# Antibody mutations against a bacterial thioredoxin-like fold protein

A helical tryptophan, with glutamates on either side, marks the binding site on this bacterial thioredoxin-like fold domain-containing protein. Nearby, another helix runs into a loop, presenting nonpolar side chains and open backbone. The binder is an antibody Fv.

Target sequence: MPKRLNADKRESDPVGLPLLQVYVARHCPNCEEARRLARLADSLFPTLTVHVIDLDESSADGVDVFAVPTYVLNGRVCFLGNPSEEELWERLGRLVESSAKMR

Starting design: VH: QVQLEQSGAEVKKPGSSVKVSCKASGPITRYDIASWVRQAPGQGLEWMGRILPFFGIPNYAQKFQGRVTFTADKSTATSYMELRSLKSEDTAVYYCARSNVRNKGLAMDVWGLGTTVTVSS VL: DIVMTQSPLSLPVIPGEPASISCRSSQSLLDSDGDNYLDWYLQKPGQSPQLLIYLASNRASGVPDRFSGSGSGTDFTLTISRVEAEDVGVYYCLQDFDKIQWTFGGGTKLEIK

Predicted complex (target, then binder):
């Protein structure tokens, strides 16, 4: 389940705690794939926190995201549009691995 | 399709460690999860935890935290489970099992034949 | 931890008759996409476990269609429409909803009467 009440982006972003945020919108054809990738990421990496953020419901956060889908890893934009599965898993694997070593 | 080959039976003394191997017949992918499951004589199945063998990232069931280590060598397609400070209640058959997150949810659709570990004085 | 409770513990059946095995979880296994993270396994005598049903209701490859899974949330059922002698063994449910801690049920032993 998303941690919306605890979903201040910065709460899940301390050094060593991996966070993936996937920004989507309702009228966004490529966002079905982004939601699918987010679900797979959540299933594959149990220590990864995954938040899907719907700009049509969460626009009050004052986001400067200009396009959807957009992938933000520990506060840093890493993909504009959907990456391939392989690109995403490799990036997340490195993130989760480096976070585990810092603990 | 993929087959999992486990190392042979072990007889161990209390206080020692055991390391069980599990070799896959094909390459390890980024989507693979390798689980370890044990079964004491006459008892049910007990999940011990899992590893992402491509990344070498383990996750341990709370009961085994601190006593077990999972590792993997993707160049040989082999996963390992090491259980330390063995006690007689660790006598069990130890299975490795594989899930692929792109298929069948998280279900473990491939299983090794099991490795019998006997802990006795 | 999510507790998985199976019933009955033992199930004697006559070949050709139906059988039904219950699995209950202490928490909902239904995710936001409508999938129930509940799997069923069969361990035949002297064998490794084998997957029967995944995501509550999908048969694994090679599993006869007399096996079916149903249920949602916290209550799940494995049904065998006509039991055959080769179906003997112990049936386990597993929740893999909890990312950190997967949990098996205690098992149901299916026996021929």
């Amino acid at each position: 389940m998303p941690k919306r009440l605890n979903a201040d982006k910065r709460e899940s972003d301390p050094v060593g705690l991996p966070l993936l945020q996937v920004y989507v919108a309702r009228h966004c054809p490529n966002c079905e794939e982004a939601r699918r990738l987010a679900r797979l990421a959540d299933s594959l990496f149990p220590t990864l926190t995954v938040h899907v953020i719907d700009l049509d419901e969460s626009s009050a956060d004052g986001v400067d995201v200009f396009a959807v889908p957009t992938y933000v890893l520990n506060g840093r934009v890493c993909f504009l549009g959907n990456p391939s599965e392989e690109e995403l898993w490799e990036r997340l694997g490195r993130l989760v691995e480096s976070s585990a070593k810092m603990r | 399709q993929v087959q999992l080959e486990q190392s042979g039976a072990e007889v161990k003394k209390p206080g020692s460690s055991v390391k069980v191997s599990c070799k896959a017949s094909g390459p390890i992918t980024r989507y693979d999860i390798a689980s370890w499951v044990r079964q004491a004589p006459g008892q049910g199945l007990e999940w011990m935890g899992r590893i992402l063998p491509f990344f070498g990232i383990p996750n341990y069931a709370q009961k085994f935290q601190g006593r077990v280590t999972f590792t993997a060598d993707k160049s040989t397609a082999t996963s390992y489970m090491e259980l330390r400070s063995l006690k007689s209640e660790d006598t069990a058959v130890y299975y490795c099992a594989r899930s692929n997150v792109r298929n069948k949810g998280l279900a473990m659709d491939v299983w090794g034949l099991g490795t019998t570990v006997t802990v006795s004085s | 931890d999510i507790v998985m409770t199976q019933s009955p513990l033992s199930l004697p059946v006559i070949p050709g008759e139906p059988a039904s095995i219950s699995c209950r979880s202490s928490q909902s296994l239904l995710d936001s996409d409508g999938d129930n993270y509940l799997d069923w396994y069969l361990q035949k005598p002297g064998q490794s476990p084998q997957l029967l049903i995944y995501l509550a209701s999908n048969r694994a490859s090679g599993v006869p269609d007399r096996f079916s899974g149903s249920g949602s949330g916290t209550d799940f059922t494995l049904t065998i429409s006509r039991v055959e002698a080769e179906d003997v063994g112990v049936y386990y449910c597993l929740q893999d909803f909890d990312k950190i801690q997967w949990t098996f049920g205690g098992g149901t032993k299916l026996e021929i009467k």

Numbering is sequential along each chain. Binder residues are labelled VH or VL, and unlabelled residues belong to the target. Each mutant is compared with the template, the best design so far. All structures and binding effects here come from computation, not measurement.

## VH I33V

VH Ile33, in CDR-H1, has no consistent target contact. The binder with I33V is predicted to match the template, so isoleucine stays. Valine also makes no lasting contact, suggesting that the missing carbon matters little.

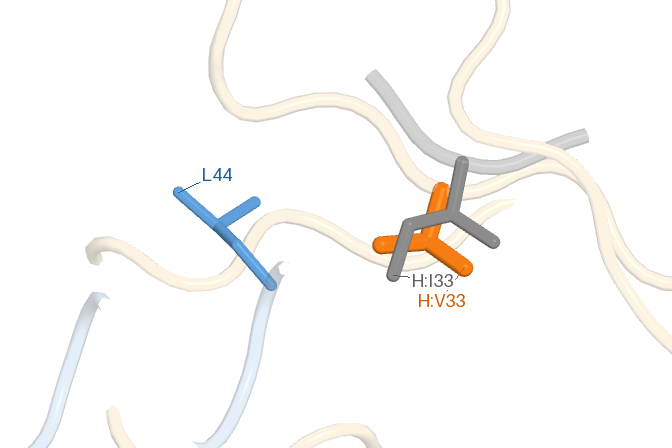
VH I33V near target Leu44, with the old side chain gray, the new one orange and target residues blue. Here and below, any dashes link polar atoms that lie close in one sampled model; a bond that most other predictions lack is treated as absent in the text.

## VH Y31F

In CDR-H1, VH Tyr31 rests against Trp89 and hydrogen-bonds to it and Glu85. With Y31F in place, the target is expected to be engaged as well as by the template, which is retained. Phenylalanine contacts Glu85, Glu86 and Trp89, while VH Ile33 reaches Leu44. The added packing may offset the lost hydrogen bonds.

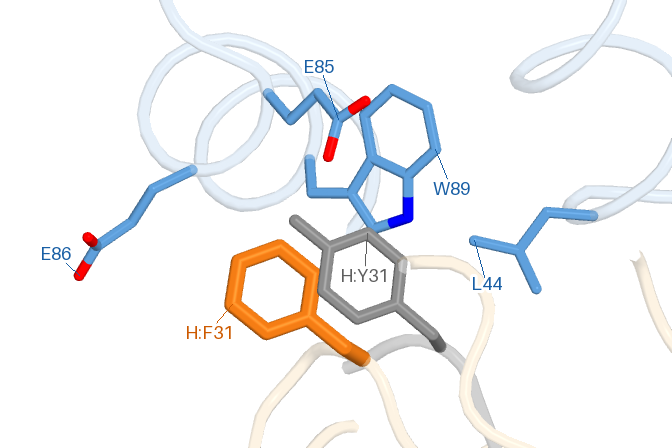
VH Y31F with target Leu44, Glu85, Glu86 and Trp89.

## VH R30K

VH Arg30, also in CDR-H1, lies against Trp89 and forms a salt bridge with Glu90. Relative to the template, R30K is predicted to bind about the same and is not adopted. Lysine touches Glu86 and Trp89 and pairs with Glu86 and Glu90, apparently filling the same role.

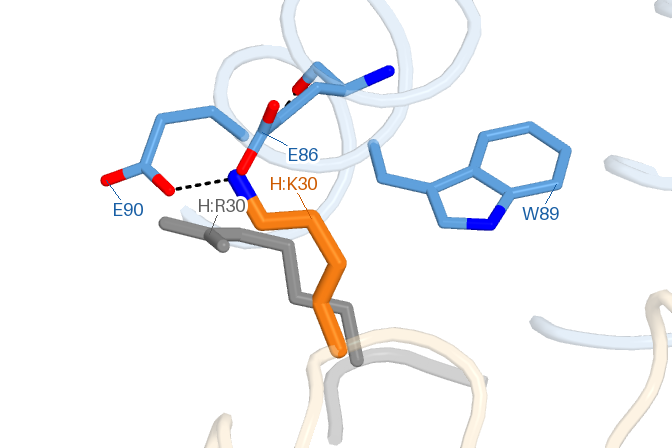
VH R30K with target Glu86, Trp89 and Glu90.

## VH R30S

This mutation shortens and neutralizes VH Arg30, the partner of Trp89 and Glu90. The binder with R30S matches the template in the model, and arginine remains. Serine still touches Trp89, but the salt bridge disappears, as do the VH Tyr31 hydrogen bonds. These polar links may bring little net gain here, perhaps because water competes for them.

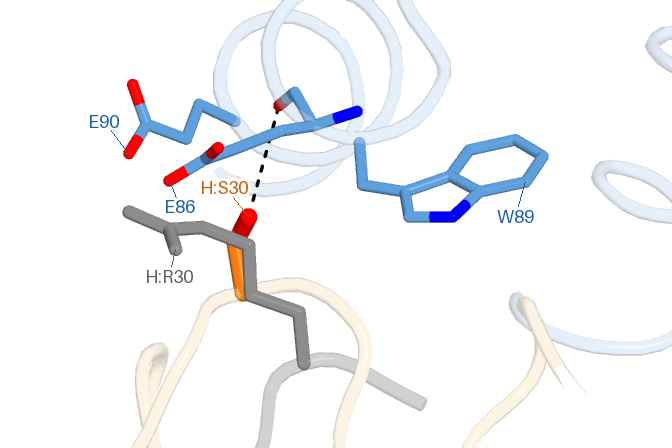
VH R30S with target Glu86, Trp89 and Glu90.

## VL D96S

VL Asp96 sits in CDR-L3 without a stable target contact. With D96S in place, predicted engagement is better, and this mutant becomes the template. Serine makes no stable contact either. Elsewhere, VH Val101 gains Ser43 and VL Lys99 loses its hydrogen bond to the Phe45 backbone. The contacts do not clearly explain the gain, though removing a charge could alter how the loops settle.

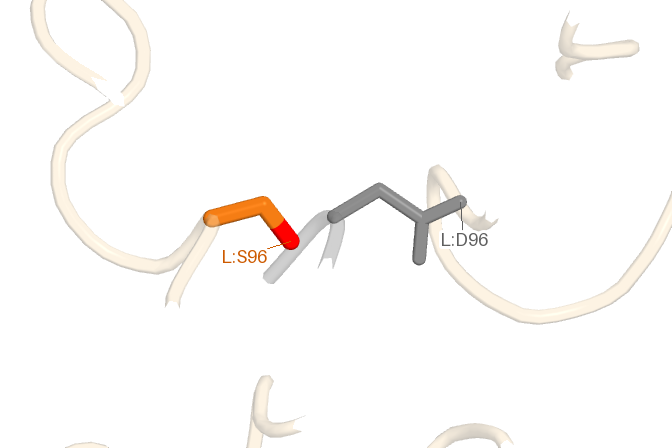
VL D96S, with no target residue close enough to draw.

## VL Y37L + VL K99S

VL Tyr37, in CDR-L1, touches and hydrogen-bonds to Arg4. VL Lys99, in CDR-L3, contacts Arg4, Asp42 and Pro46, forms a salt bridge with Asp42, and hydrogen-bonds to the Asp42 and Leu48 backbone. Relative to the template, the pair is predicted to bind far worse and is dropped. No reliable bound arrangement emerges. Losing the lysine's polar network is a plausible cause, but this mutant cannot separate the mutations.

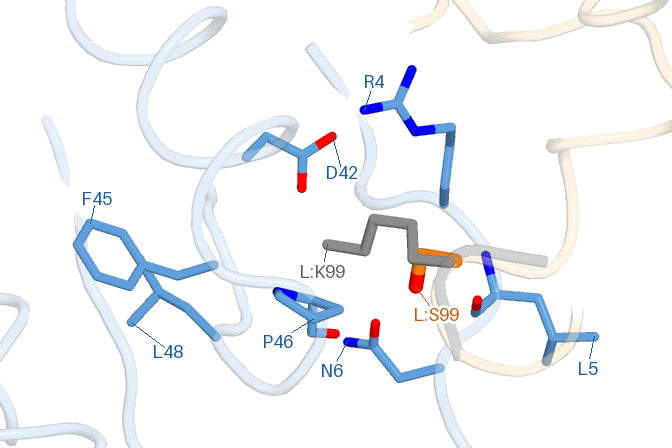
VL K99S laid onto the earlier pose, with target residues including Arg4, Asp42, Pro46 and Leu48.

## VH R30Y

In the current template, VH Arg30 contacts Glu86 and Trp89 and forms salt bridges with Glu86 and Glu90. The binder with R30Y is predicted to outbind the template by a wide margin and replaces it. Tyrosine lies against Glu86, Trp89 and Glu90 and hydrogen-bonds to Glu90. Its rigid ring probably covers this helix face better than flexible arginine and lysine or small serine, while still offering a polar partner.

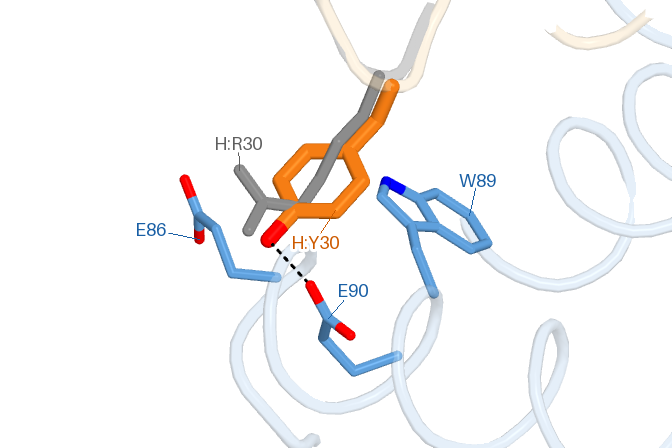
VH R30Y with target Glu86, Trp89 and Glu90.

## VH Y31W

This mutation enlarges VH Tyr31, which meets Trp89 and hydrogen-bonds to it and Glu85. With Y31W in place, modelled engagement is far worse, so tyrosine stays. Tryptophan only grazes Leu44 and Trp89, and moving VH Arg102 away from the like-charged Arg36 does not compensate. Since phenylalanine was tolerated earlier, poor fit of the larger ring is a likelier cause than lost hydrogen bonds alone.

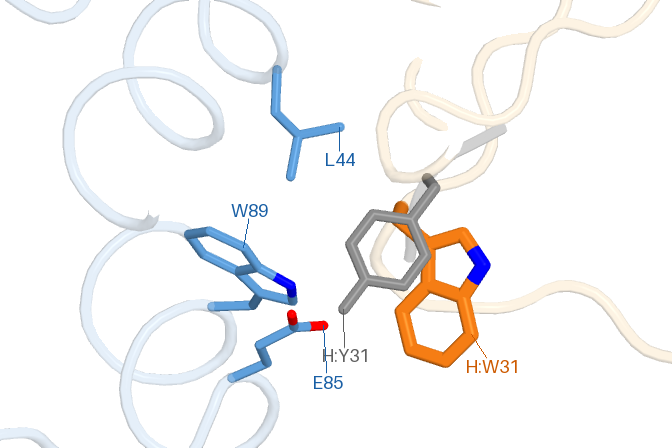
VH Y31W with target Leu44, Glu85 and Trp89.

## VH L52F

VH Leu52, in CDR-H2, nestles against Leu44 and Phe45. Relative to the template, L52F is expected to bind worse and is set aside. Phenylalanine keeps both partners, but the binder shifts, bringing VH Phe55 onto Glu90 and VH Ile57 onto Phe45. The extra bulk may force a less favorable overall fit despite the added contacts.

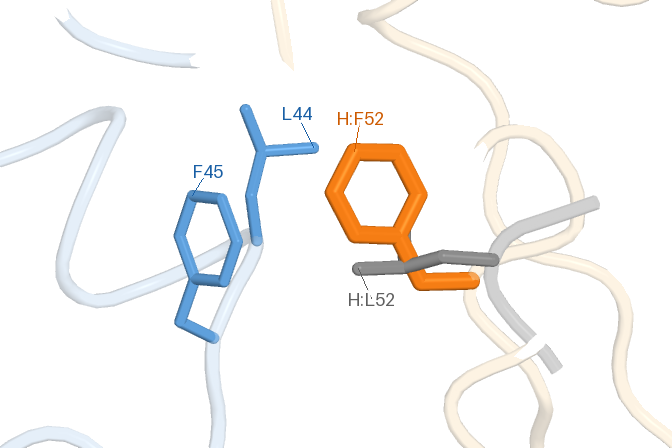
VH L52F with target Leu44 and Phe45.

## VL D98S

VL Asp98, in CDR-L3, only brushes Asn6. The binder with D98S is computed to match the template and is not carried forward. The pose moves, and serine finds no regular partner. Removing an acid from this loop does not appear to help at every position.

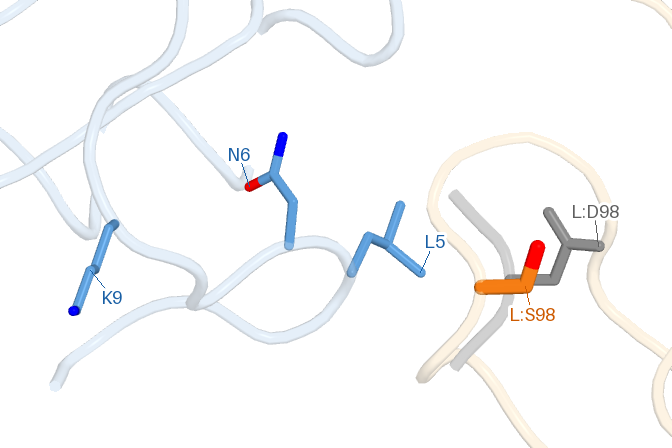
VL D98S with target Leu5, Asn6 and Lys9.

## VL K99W

VL Lys99 contacts Asp42 and Pro46, pairs with the Asp42 charge, and hydrogen-bonds to the Asp42 and Leu48 backbone. With K99W in place, predicted engagement is far worse, and lysine is kept. The mutant cannot be placed on the target with confidence. Like serine, tryptophan lacks a flexible, positively charged tip, which probably suits the carboxylate and backbone carbonyls at this helix end.

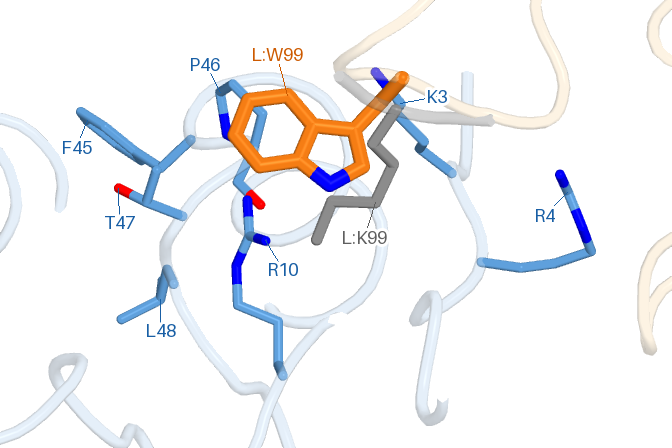
VL K99W laid onto the earlier pose, with target residues including Arg4, Phe45, Pro46 and Leu48.

## VL Y37N

In this template, VL Tyr37 makes only glancing contact with Lys3. Relative to the template, Y37N is predicted to bind about the same, so tyrosine remains. Asparagine has no persistent contact, the binder shifts, and VL Asp33 loses its salt bridge with Arg39. This tolerance suggests that K99S drove the earlier paired loss, although the template and substitution differ.

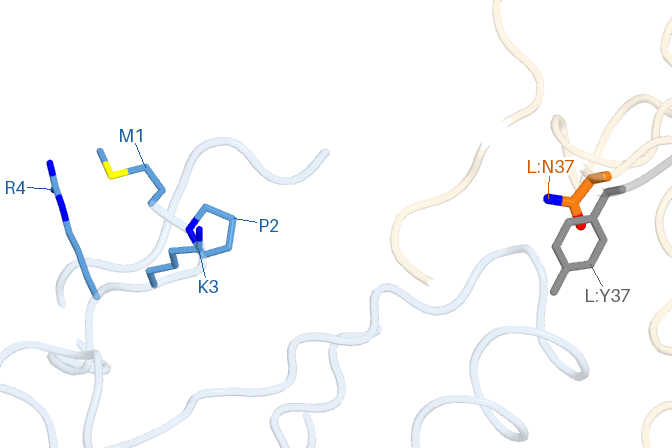
VL Y37N with target Met1, Pro2, Lys3 and Arg4.

## VH Y30K + VH N59V

VH Tyr30 covers Glu86, Trp89 and Glu90 and hydrogen-bonds to Glu90, while VH Asn59, in CDR-H2, touches Pro46. The binder with both mutations is predicted to underperform the template severely and is discarded. Valine retains Pro46, but lysine touches only Trp89. The pose changes, and VH Arg50 loses its hydrogen bond to the Leu44 backbone. Loss of tyrosine fits the earlier results at VH position 30, though N59V may contribute.

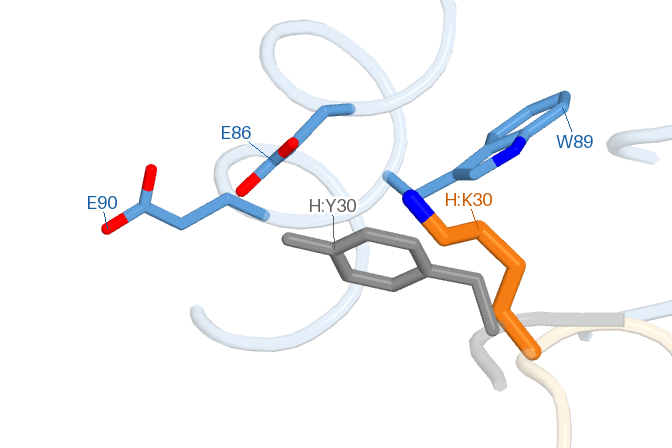
VH Y30K with target Glu86, Trp89 and Glu90.

## VH F55W + VL D31R

VH Phe55, in CDR-H2, spans Phe45, Trp89 and Gly93, while VL Asp31, in CDR-L1, skims Pro2. With both mutations in place, modelled engagement is about as good as the template's, and neither is adopted. Tryptophan trades Phe45 for Glu90, and arginine forms a salt bridge with Asp42. As the binder shifts, VH Leu106 gains Ser43 and VL Asp33 loses its bridge to Arg39. Gains and losses may cancel.

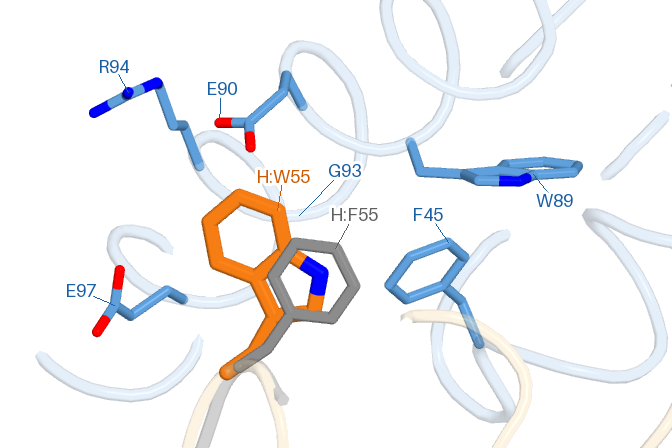
VH F55W with target residues including Phe45, Trp89, Glu90 and Gly93.

## VH L52H + VL L55Y

VH Leu52 contacts Leu44 and Phe45, while VL Leu55, in CDR-L2, has no regular target partner. Relative to the template, the pair is predicted to bind better and is carried forward. Histidine keeps only Leu44, and tyrosine makes no lasting contact. VH Phe55 gains Glu90, VH Ile57 gains Phe45, and VL Asp35 forms a salt bridge with Arg39. The same packing gains accompanied L52F, so they seem insufficient alone. The smaller ring or the new bridge may help, but neither mutation can be credited separately.

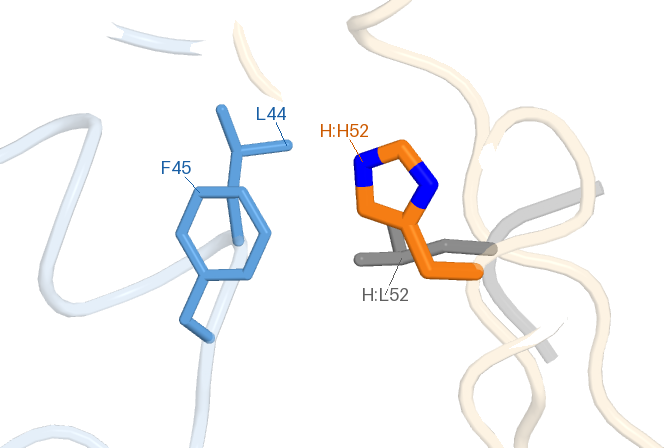
VH L52H with target Leu44 and Phe45.

## VH R30Y + VH L52H + VL L55Y + VL D96S

These mutations together give the best design, with a confidently modelled interface and far better predicted binding than the start.

Final design: VH: QVQLEQSGAEVKKPGSSVKVSCKASGPITYYDIASWVRQAPGQGLEWMGRIHPFFGIPNYAQKFQGRVTFTADKSTATSYMELRSLKSEDTAVYYCARSNVRNKGLAMDVWGLGTTVTVSS VL: DIVMTQSPLSLPVIPGEPASISCRSSQSLLDSDGDNYLDWYLQKPGQSPQLLIYYASNRASGVPDRFSGSGSGTDFTLTISRVEAEDVGVYYCLQSFDKIQWTFGGGTKLEIK

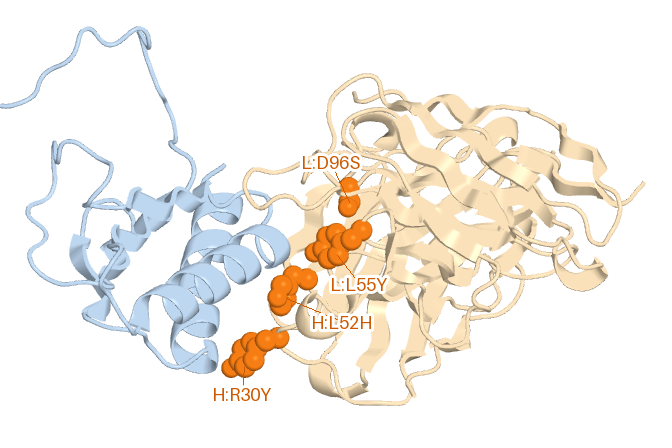
The final complex, with the target pale blue, the binder pale orange and side chains that differ from the start as orange spheres.

## What the target wants

Against the Trp89 helix, the predictions favor tyrosine at VH position 30 and a single aromatic ring at VH position 31. At the helix end around Asp42, they favor VL Lys99, which reaches both the acid and nearby backbone.

Nonpolar VH Phe55, VH Ile57 and VH Val101 cover the surface around Leu44, Phe45 and Val96. VH Arg50 hydrogen-bonds to the Ser43 and Leu44 backbone, VH Arg102 pairs with Glu85, and VL Asp33 and VL Asp35 pair with Arg39, though no mutant isolates these roles. The predictions also favor VL Ser96 and the combination of VH His52 with VL Tyr55, for less clear reasons.

They argue against tryptophan at VH position 31, phenylalanine at VH position 52, and giving up VH Tyr30 or VL Lys99.